# Tuning a minibinder against a phosphohistidine phosphatase

The target, a phosphohistidine phosphatase from Sphingobacterium (possibly one domain of it): MDNSKKLYIIRHAKAETIPGINDFDRALTSDGIQQAKQVAAKLSAKLTLDENSMVISSPANRALQTTRIFLDVMGSSSFDIQIEETIYECTYKHMLSIINAIPDHVNHVLLFGHNPTLTDLVEYLTRKAAYLRTSSCAEIRLDGGFTFHMLSGNCADLVQIID

The starting binder, 87 residues long: MLSKEERYEKAKEFAREFFREQLINRGLDEYLNNPKFMQALMDRGVKIALNYLKEQGVDIDAMSKKQKRELKKMLFQLLEEVEKEFQ

Backbone model:
């Protein structure tokens, strides 16, 4: 039985590019909303959030919208979202430091953010070059005996890309 | 083109780098007295070495039990060497 911890790395869905709109405030397109719902439905079929789960998101509007769509589809609309201000502009090493601070009891983490940082992080953790399209979810499995605090280079497996 | 011996040495080097990252760079040597962590660390090291060999054309499914056991012994020795680097 696989009791390994899992990290789900999710790139925000497709966002509008309207002149004059602040990048931070860009909203999802109608296609982006549909895209997020489809991926979230696939994730919902295999994951139920509980008290040993965490949801972490960039503060950017497009990331929070994506996060709330995933939670709604997963039947978890009231689940707490940990907003990490620095994810909006960070390196994959900084994102790793956020992951390394996750408490030991946590078994499943959803992490919503931006490329190229997410793609770089997946490659760092798994040694697999896997480009993440909008709404894509990289399912990453930690080896038994490892916690999120211990996560570093080449320490985990890329199970699949859900897109 | 690497020789068979060079491919095995490179595979060991990748495992050594992984052990160094965990024990030295991340400071996780304190967990070595935990059997579950020790087993996970060794299992990942073996997987890293075997994955490299497979990428280099070695038929790892055809390796005998003896060959796999010898690889594991060599990697355990590497782990011990890395552990001693910071004592």
């Amino acid at each position: 039985m696989d009791n390994s911890k899992k990290l789900y790395i999710i790139r925000h869905a497709k966002a509008e590019t309207i002149p004059g709109i602040n990048d931070f405030d860009r909203a999802l397109t109608s296609d982006g909303i549909q895209q997020a719902k489809q991926v979230a439905a696939k994730l919902s079929a295999k994951l139920t959030l509980d008290e040993n789960s965490m949801v972490i998101s960039s503060p950017a509007n497009r990331a929070l919208q994506t996060t709330r769509i995933f939670l709604d589809v997963m039947g978890s609309s009231s689940f707490d979202i940990q907003i990490e201000e620095t994810i909006y502009e960070c390196t994959y090493k900084h994102m790793l430091s956020i992951i390394n601070a996750i408490p030991d009891h946590v078994n499943h983490v959803l992490l919503f953010g931006h490329n190229p940082t997410l793609t770089d992080l997946v490659e760092y953790l798994t040694r697999k070059a896997a480009y993440l399209r909008t709404s894509s979810c990289a399912e990453i499995r930690l080896d038994g005996g490892f916690t999120f605090h211990m996560l570093s280079g080449n320490c985990a497996d890329l199970v699949q890309i859900i897109d | 083109m690497l020789s068979k011996e060079e491919r095995y040495e490179k595979a060991k080097e990748f495992a050594r780098e992984f052990f160094r990252e965990q024990l030295i760079n991340r400071g996780l040597d304190e967990y070595l007295n935990n059997p579950k962590f020790m087993q996970a660390l060794m299992d990942r090291g073996v997987k890293i070495a075997l994955n490299y060999l497979k990428e280099q054309g070695v038929d790892i499914d055809a390796m005998s039990k003896k060959q796999k056991r010898e690889l594991k012994k060599m990697l355990f020795q590497l782990l011990e060497e890395v552990e001693k680097e910071f004592q």

The site centres on the target's Asp143 to Asp157, a mostly looped stretch holding the hydrophobic Phe146 and Met150. Helices alongside contribute Lys93, Leu96, Asn100 and Tyr124. The binder approaches mainly with its first and third helices.

All structures and binding changes here are computed predictions, not laboratory observations. Each design is compared with the parent sequence, the best one so far. Changes always refer to the binder.

## 1. E21Y + K47R

Problem: Glu21, in helix 1, hydrogen-bonds to the target's Tyr124, and Lys47, in helix 3, forms a salt bridge with its Asp157. What does E21Y + K47R do?

Solution: The pair is predicted to be damaging and is dropped. No reliable pose emerges. Arginine preserves a charge while tyrosine trades one for bulk, but either could be responsible.

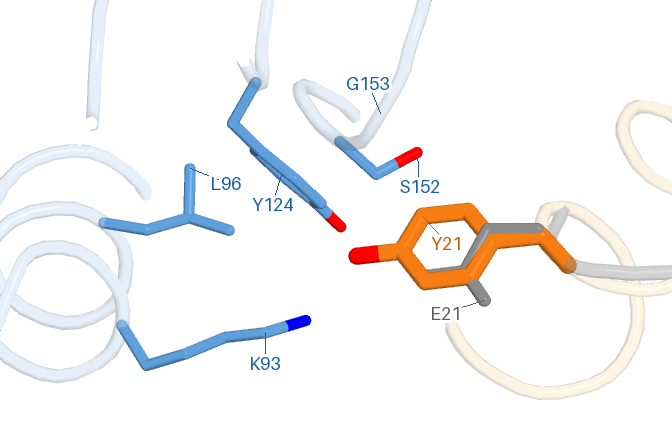
E21Y near Lys93, Tyr124 and Ser152, with the old side chain gray, the new one orange and target residues blue. Throughout, dashed lines are the polar contacts of just the one model drawn; the text follows the consensus of the predictions, so the two can differ.

## 2. F37L

Problem: Phe37, in helix 3, rests against the target's Phe146 and Met150. How does F37L fare?

Solution: It is a poorer predicted binder, with no dependable placement, so Phe37 stays. In this parent sequence, the smaller leucine may cover the hydrophobic patch less well.

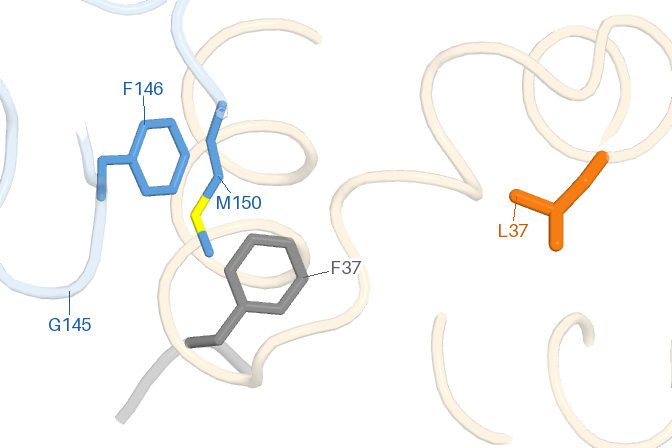
F37L beside the target's Phe146 and Met150.

## 3. A40Y

Problem: Ala40, in helix 3, also lies against the target's Phe146. What happens with A40Y?

Solution: The change is expected to hurt and is discarded. The pose becomes uncertain, perhaps because a ring cannot fit where a methyl group meets the target's loop.

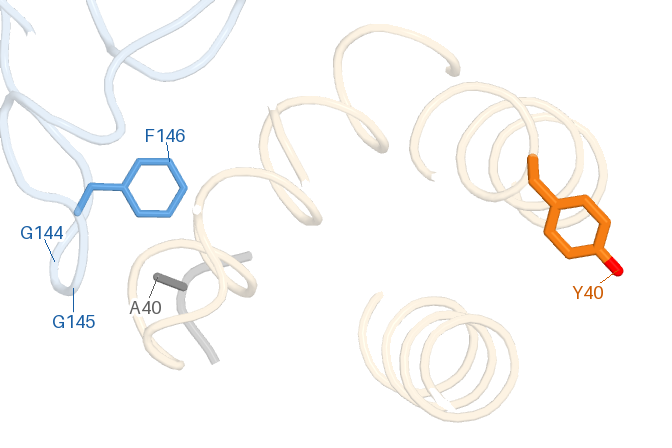
A40Y beside the target's Gly144, Gly145 and Phe146.

## 4. R44D

Problem: Arg44, in helix 3, forms salt bridges with the target's Asp143 and Asp157 and touches Cys155 and Ala156. What is the effect of R44D?

Solution: This design is expected to be a weaker binder, and Arg44 remains. No trustworthy pose is found, but a negative charge facing two aspartates probably turns attraction into repulsion.

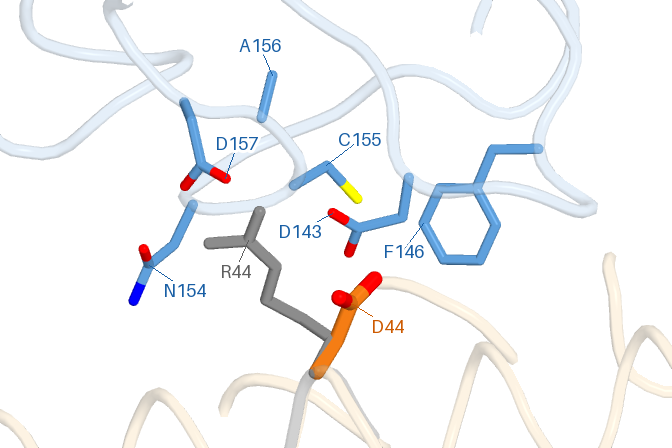
R44D near the target's Asp143, Cys155, Ala156 and Asp157.

## 5. R26T + L41R

Problem: Arg26, in helix 1, hydrogen-bonds to the target's Asn100 and the backbone of His149 and Leu151, and lies against Ser152. Leu41, in helix 3, grazes its Phe146. How does R26T + L41R compare?

Solution: Predicted to be damaging, the pair is set aside without a convincing pose. Threonine may be too short to bond here, or the new charge may sit badly near Phe146.

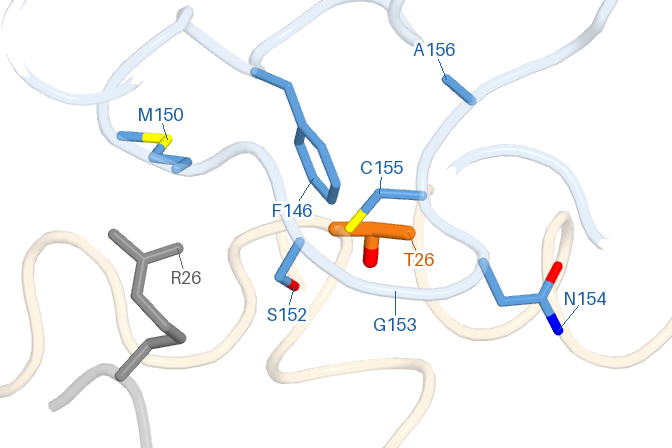
R26T with the target's Phe146, Met150 and Ser152.

## 6. F18Y + K36L

Problem: Phe18, in helix 1, packs against the target's Phe146 and Cys155, while Lys36, in helix 3, brushes its Gly144 and Gly145. What comes of F18Y + K36L?

Solution: The result is a poorer predicted binder of uncertain placement, and neither change is kept. Burying a hydroxyl could be costly, though K36L may contribute too.

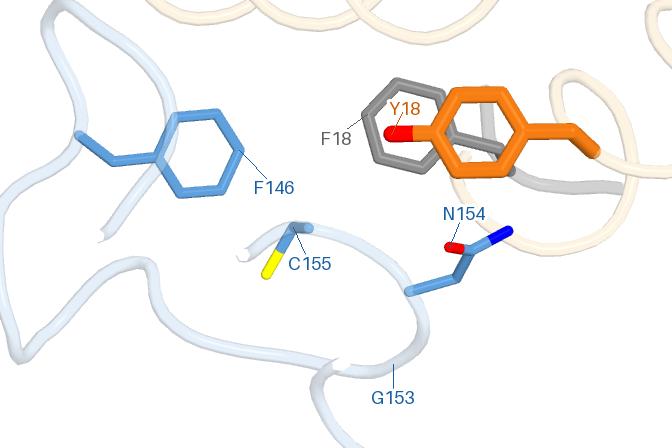
F18Y beside the target's Phe146, Asn154 and Cys155.

## 7. R26M + K36E + F37M + K47I

Problem: On the target, Arg26 bonds to Asn100 and nearby backbone, Lys36 skims two glycines, Phe37 covers Phe146 and Met150, and Lys47 pairs with Asp157. What does R26M + K36E + F37M + K47I do?

Solution: The set is expected to hurt, gives no clear pose and is dropped. It removes three positive charges and adds a negative one at a site with two aspartates, a plausible cost that cannot be pinned on one change.

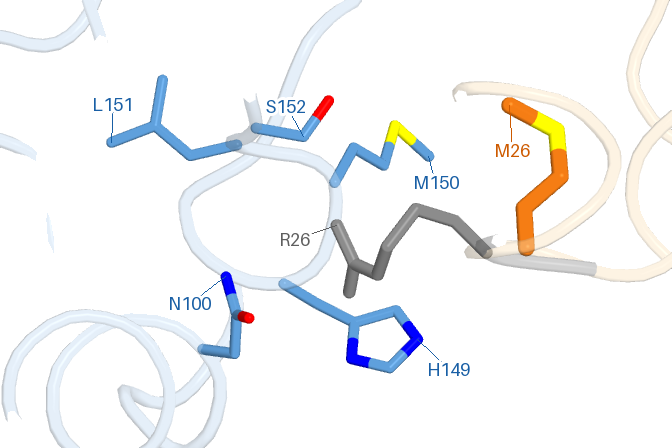
R26M near the target's Asn100, His149, Leu151 and Ser152.

## 8. E21D + A62S

Problem: Glu21 hydrogen-bonds to the target's Tyr124, whereas Ala62 sits in a binder loop with no lasting target contact. How does E21D + A62S fare?

Solution: It is expected to be a stronger binder and becomes the parent sequence. Asp21 bonds to the target's Ser152, Gln22 gains a bond to the Met150 backbone, and Lys47 gains a salt bridge with Asp143. The shorter acid may seat the helix better. Ser62 stays off the interface, though an indirect effect is possible.

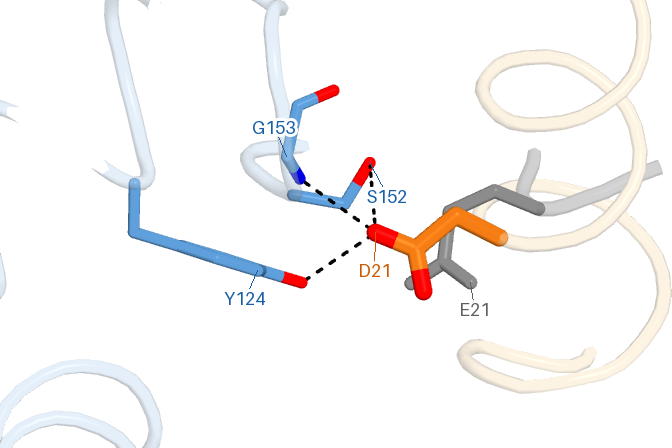
E21D beside the target's Tyr124, Ser152 and Gly153.

## 9. N25H

Problem: Asn25, in helix 1, makes no consistent contact with the target. What happens with N25H?

Solution: It is predicted to be severely damaging, so Asn25 stays. There is no reliable pose and no lost Asn25 contact to explain this. The ring may lack room among its present neighbours.

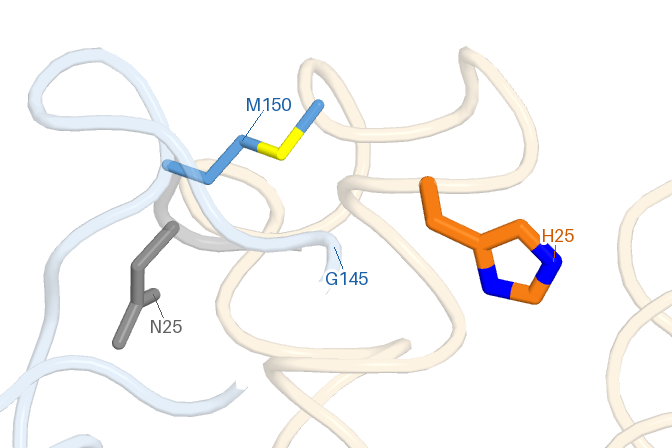
N25H with the target's Gly145 and Met150.

## 10. R26H + L41V

Problem: Arg26 bonds to the target's Asn100 and His149 backbone and lies against Ser152, while Leu41 only grazes Phe146. What is the effect of R26H + L41V?

Solution: The pair is predicted to be advantageous and is carried forward. His26 packs against the target's Met150 and bonds to its backbone, while Val41 still just brushes Phe146. The binder's Leu28 leaves Met150, but Phe18, Asp21 and Asn25 gain packing with Asn154, Tyr124 and Ser152, respectively. Histidine offers a flat face plus hydrogen bonding, unlike threonine or methionine, though valine may share the credit.

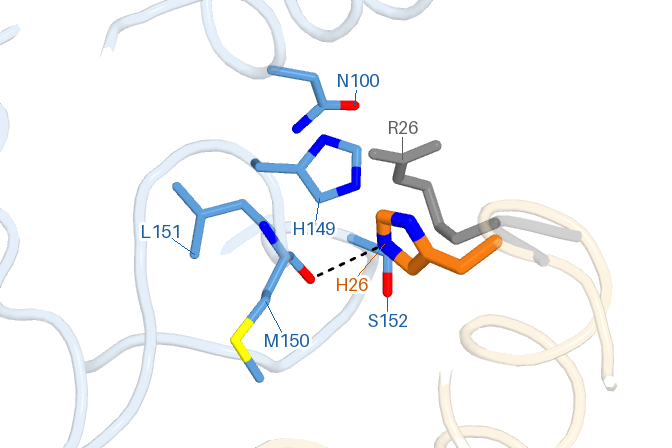
R26H near the target's Asn100, Met150 and Ser152.

## 11. D21E

Problem: Asp21 now packs against the target's Tyr124 and bonds to Tyr124, Ser152 and the Gly153 backbone. How does D21E compare?

Solution: This is a poorer predicted binder, and Asp21 is retained. Glu21 holds only Tyr124, and Gln22 loses its bond to the Met150 backbone. In this setting, the extra methylene probably carries the acid past the loop.

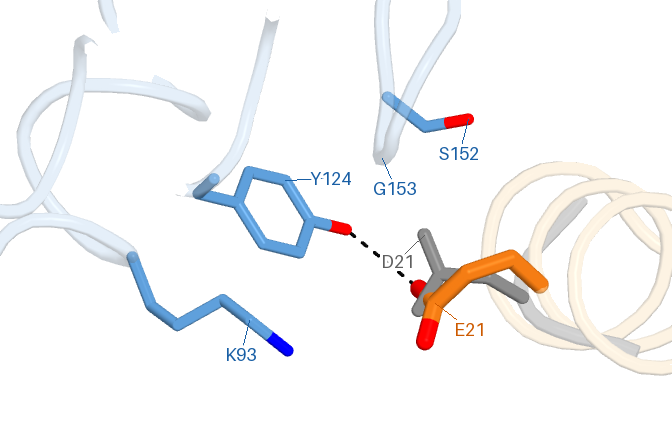
D21E near the target's Lys93, Tyr124, Ser152 and Gly153.

## 12. Q22N

Problem: Gln22, in helix 1, hydrogen-bonds to the target's Ser152 and Met150 backbone. What does Q22N do?

Solution: The change is expected to help and joins the parent sequence. Asn22 keeps both bonds and also packs against Ser152. His26 gains a bond to the Leu151 backbone, although Asp21 lets go of Ser152. The shorter amide seems to allow a closer fit.

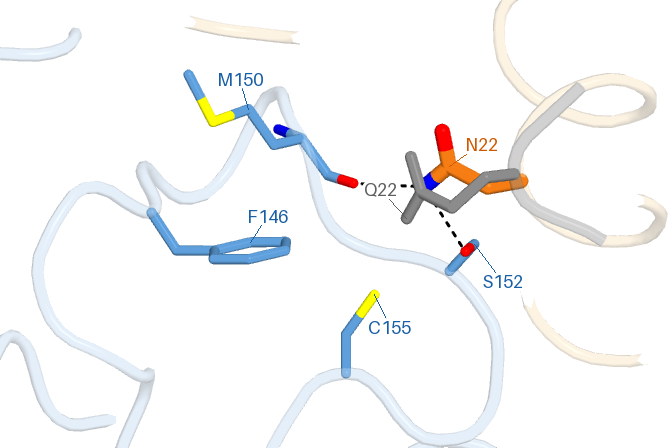
Q22N beside the target's Met150 and Ser152.

## 13. Q39K + V41I

Problem: In helix 3, Gln39 has no regular target contact and Val41 lightly touches the target's Phe146. What comes of Q39K + V41I?

Solution: The design is expected to be a much weaker binder and is discarded. Ile41 does pack against Phe146, and Lys39 stays clear of the target. However, Asp21 loses its packing with Tyr124, and Asn22 its bond to the Met150 backbone. Extra bulk may nudge helix 1 out of place, but the two changes are not separated.

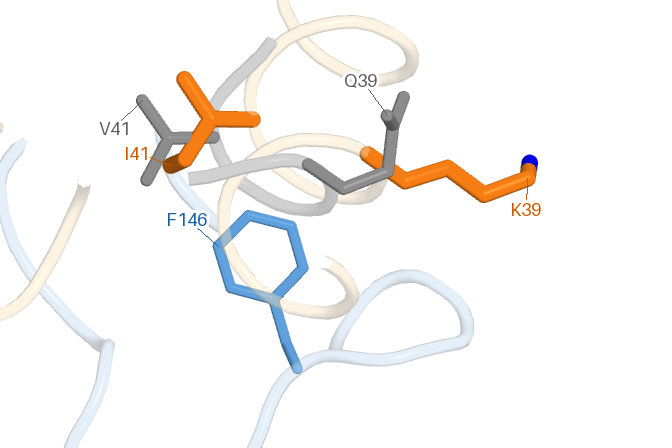
V41I and Q39K, with the target's Phe146.

## 14. D21E + N25H + F37L + R69E

Problem: Asp21 contacts the target's Tyr124 and Gly153, Asn25 its Ser152, and Phe37 its His149 and Met150. Arg69, in helix 4, is off the interface. How does D21E + N25H + F37L + R69E fare?

Solution: It is a better predicted binder, and all four changes are kept. Glu21 holds the target's Tyr124 and forms a salt bridge with Lys93. His25 packs against Leu96 and Ser152 and bonds to Asn100 and the Leu151 backbone. Leu37 touches Met150, and Glu69 makes no steady contact. Helix 3 gains packing at Ala40, Val41 and Lys47, while Asn22 and His26 each lose a backbone bond and Arg44 leaves Cys155.

D21E, N25H and F37L were each predicted to hurt alone in earlier parent sequences, so context matters. Perhaps His25 now uses space by Asn100 that Arg26 once filled. No single change can claim the gain.

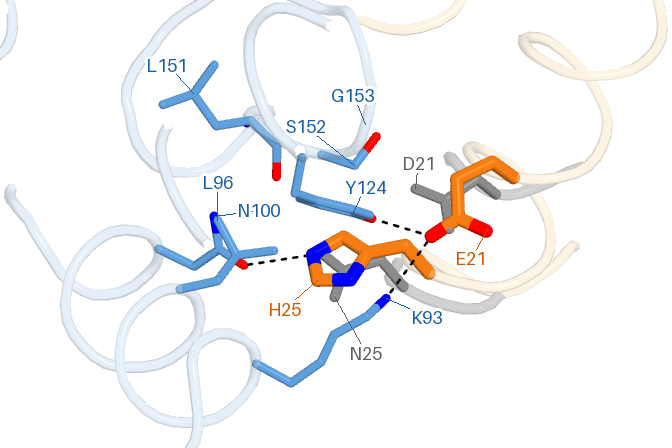
N25H and D21E near the target's Lys93, Leu96, Asn100, Tyr124 and Ser152.

## 15. I48Q

Problem: Ile48, in helix 3, packs against the target's Asn154. What happens with I48Q?

Solution: It is predicted to be damaging, so Ile48 stays. Gln48 hardly reaches Asn154, and Ala40 leaves Gly145, although Arg44 regains Cys155. A branched hydrocarbon probably supports this loop better than a flexible amide.

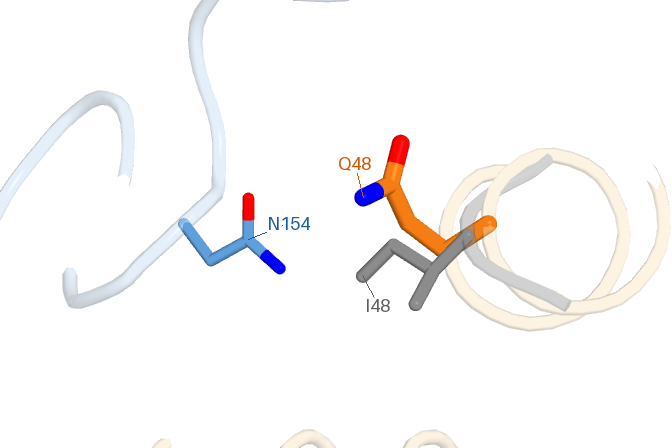
I48Q beside the target's Asn154.

## What this target wants

The best sequence overall is design 14: MLSKEERYEKAKEFAREFFRENLIHHGLDEYLNNPKLMQAVMDRGVKIALNYLKEQGVDIDSMSKKQKEELKKMLFQLLEEVEKEFQ

It carries Q22N + N25H + R26H + F37L + L41V + A62S + R69E, with position 21 back at glutamate. It is expected to be a far stronger binder than the start, and its modelled interface is confident.

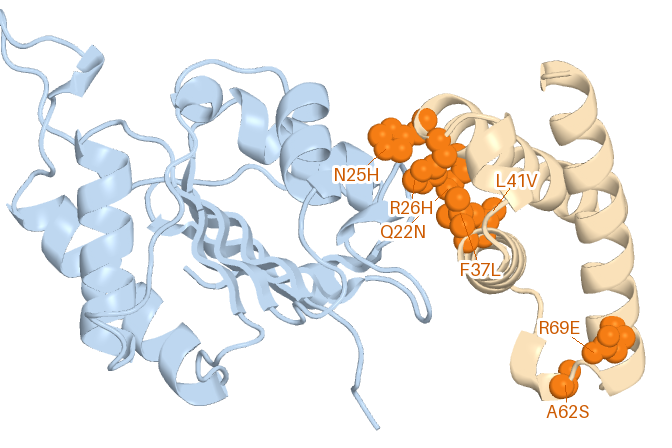
The final complex, with the target pale blue, the binder pale orange and side chains that differ from the start as orange spheres.

On helix 1, the predictions favor an acid at 21 facing the target's Tyr124, its best length depending on its neighbours, and a short amide at 22 for Ser152. They favor histidines at 25 and 26, which both pack and hydrogen-bond between Leu96, Asn100 and Met150. Phe18 lies against the target's Asn154 and Cys155, and Glu30 in helix 2 bonds to its His149.

On helix 3, they favor positive charge from Arg44 and Lys47 at the target's acidic patch of Asp143 and Asp157. Hydrophobic side chains do the rest: Leu37 on Met150, small Ala40 and Val41 on Phe146, and Ile48 on Asn154.

The predictions argue against an acid at 44, a large ring at 40, glutamine at 48 and, less certainly, extra bulk or charge at 41. They also caution against copying the final residues at 21, 25 or 37 one at a time, since these are favored only in combination.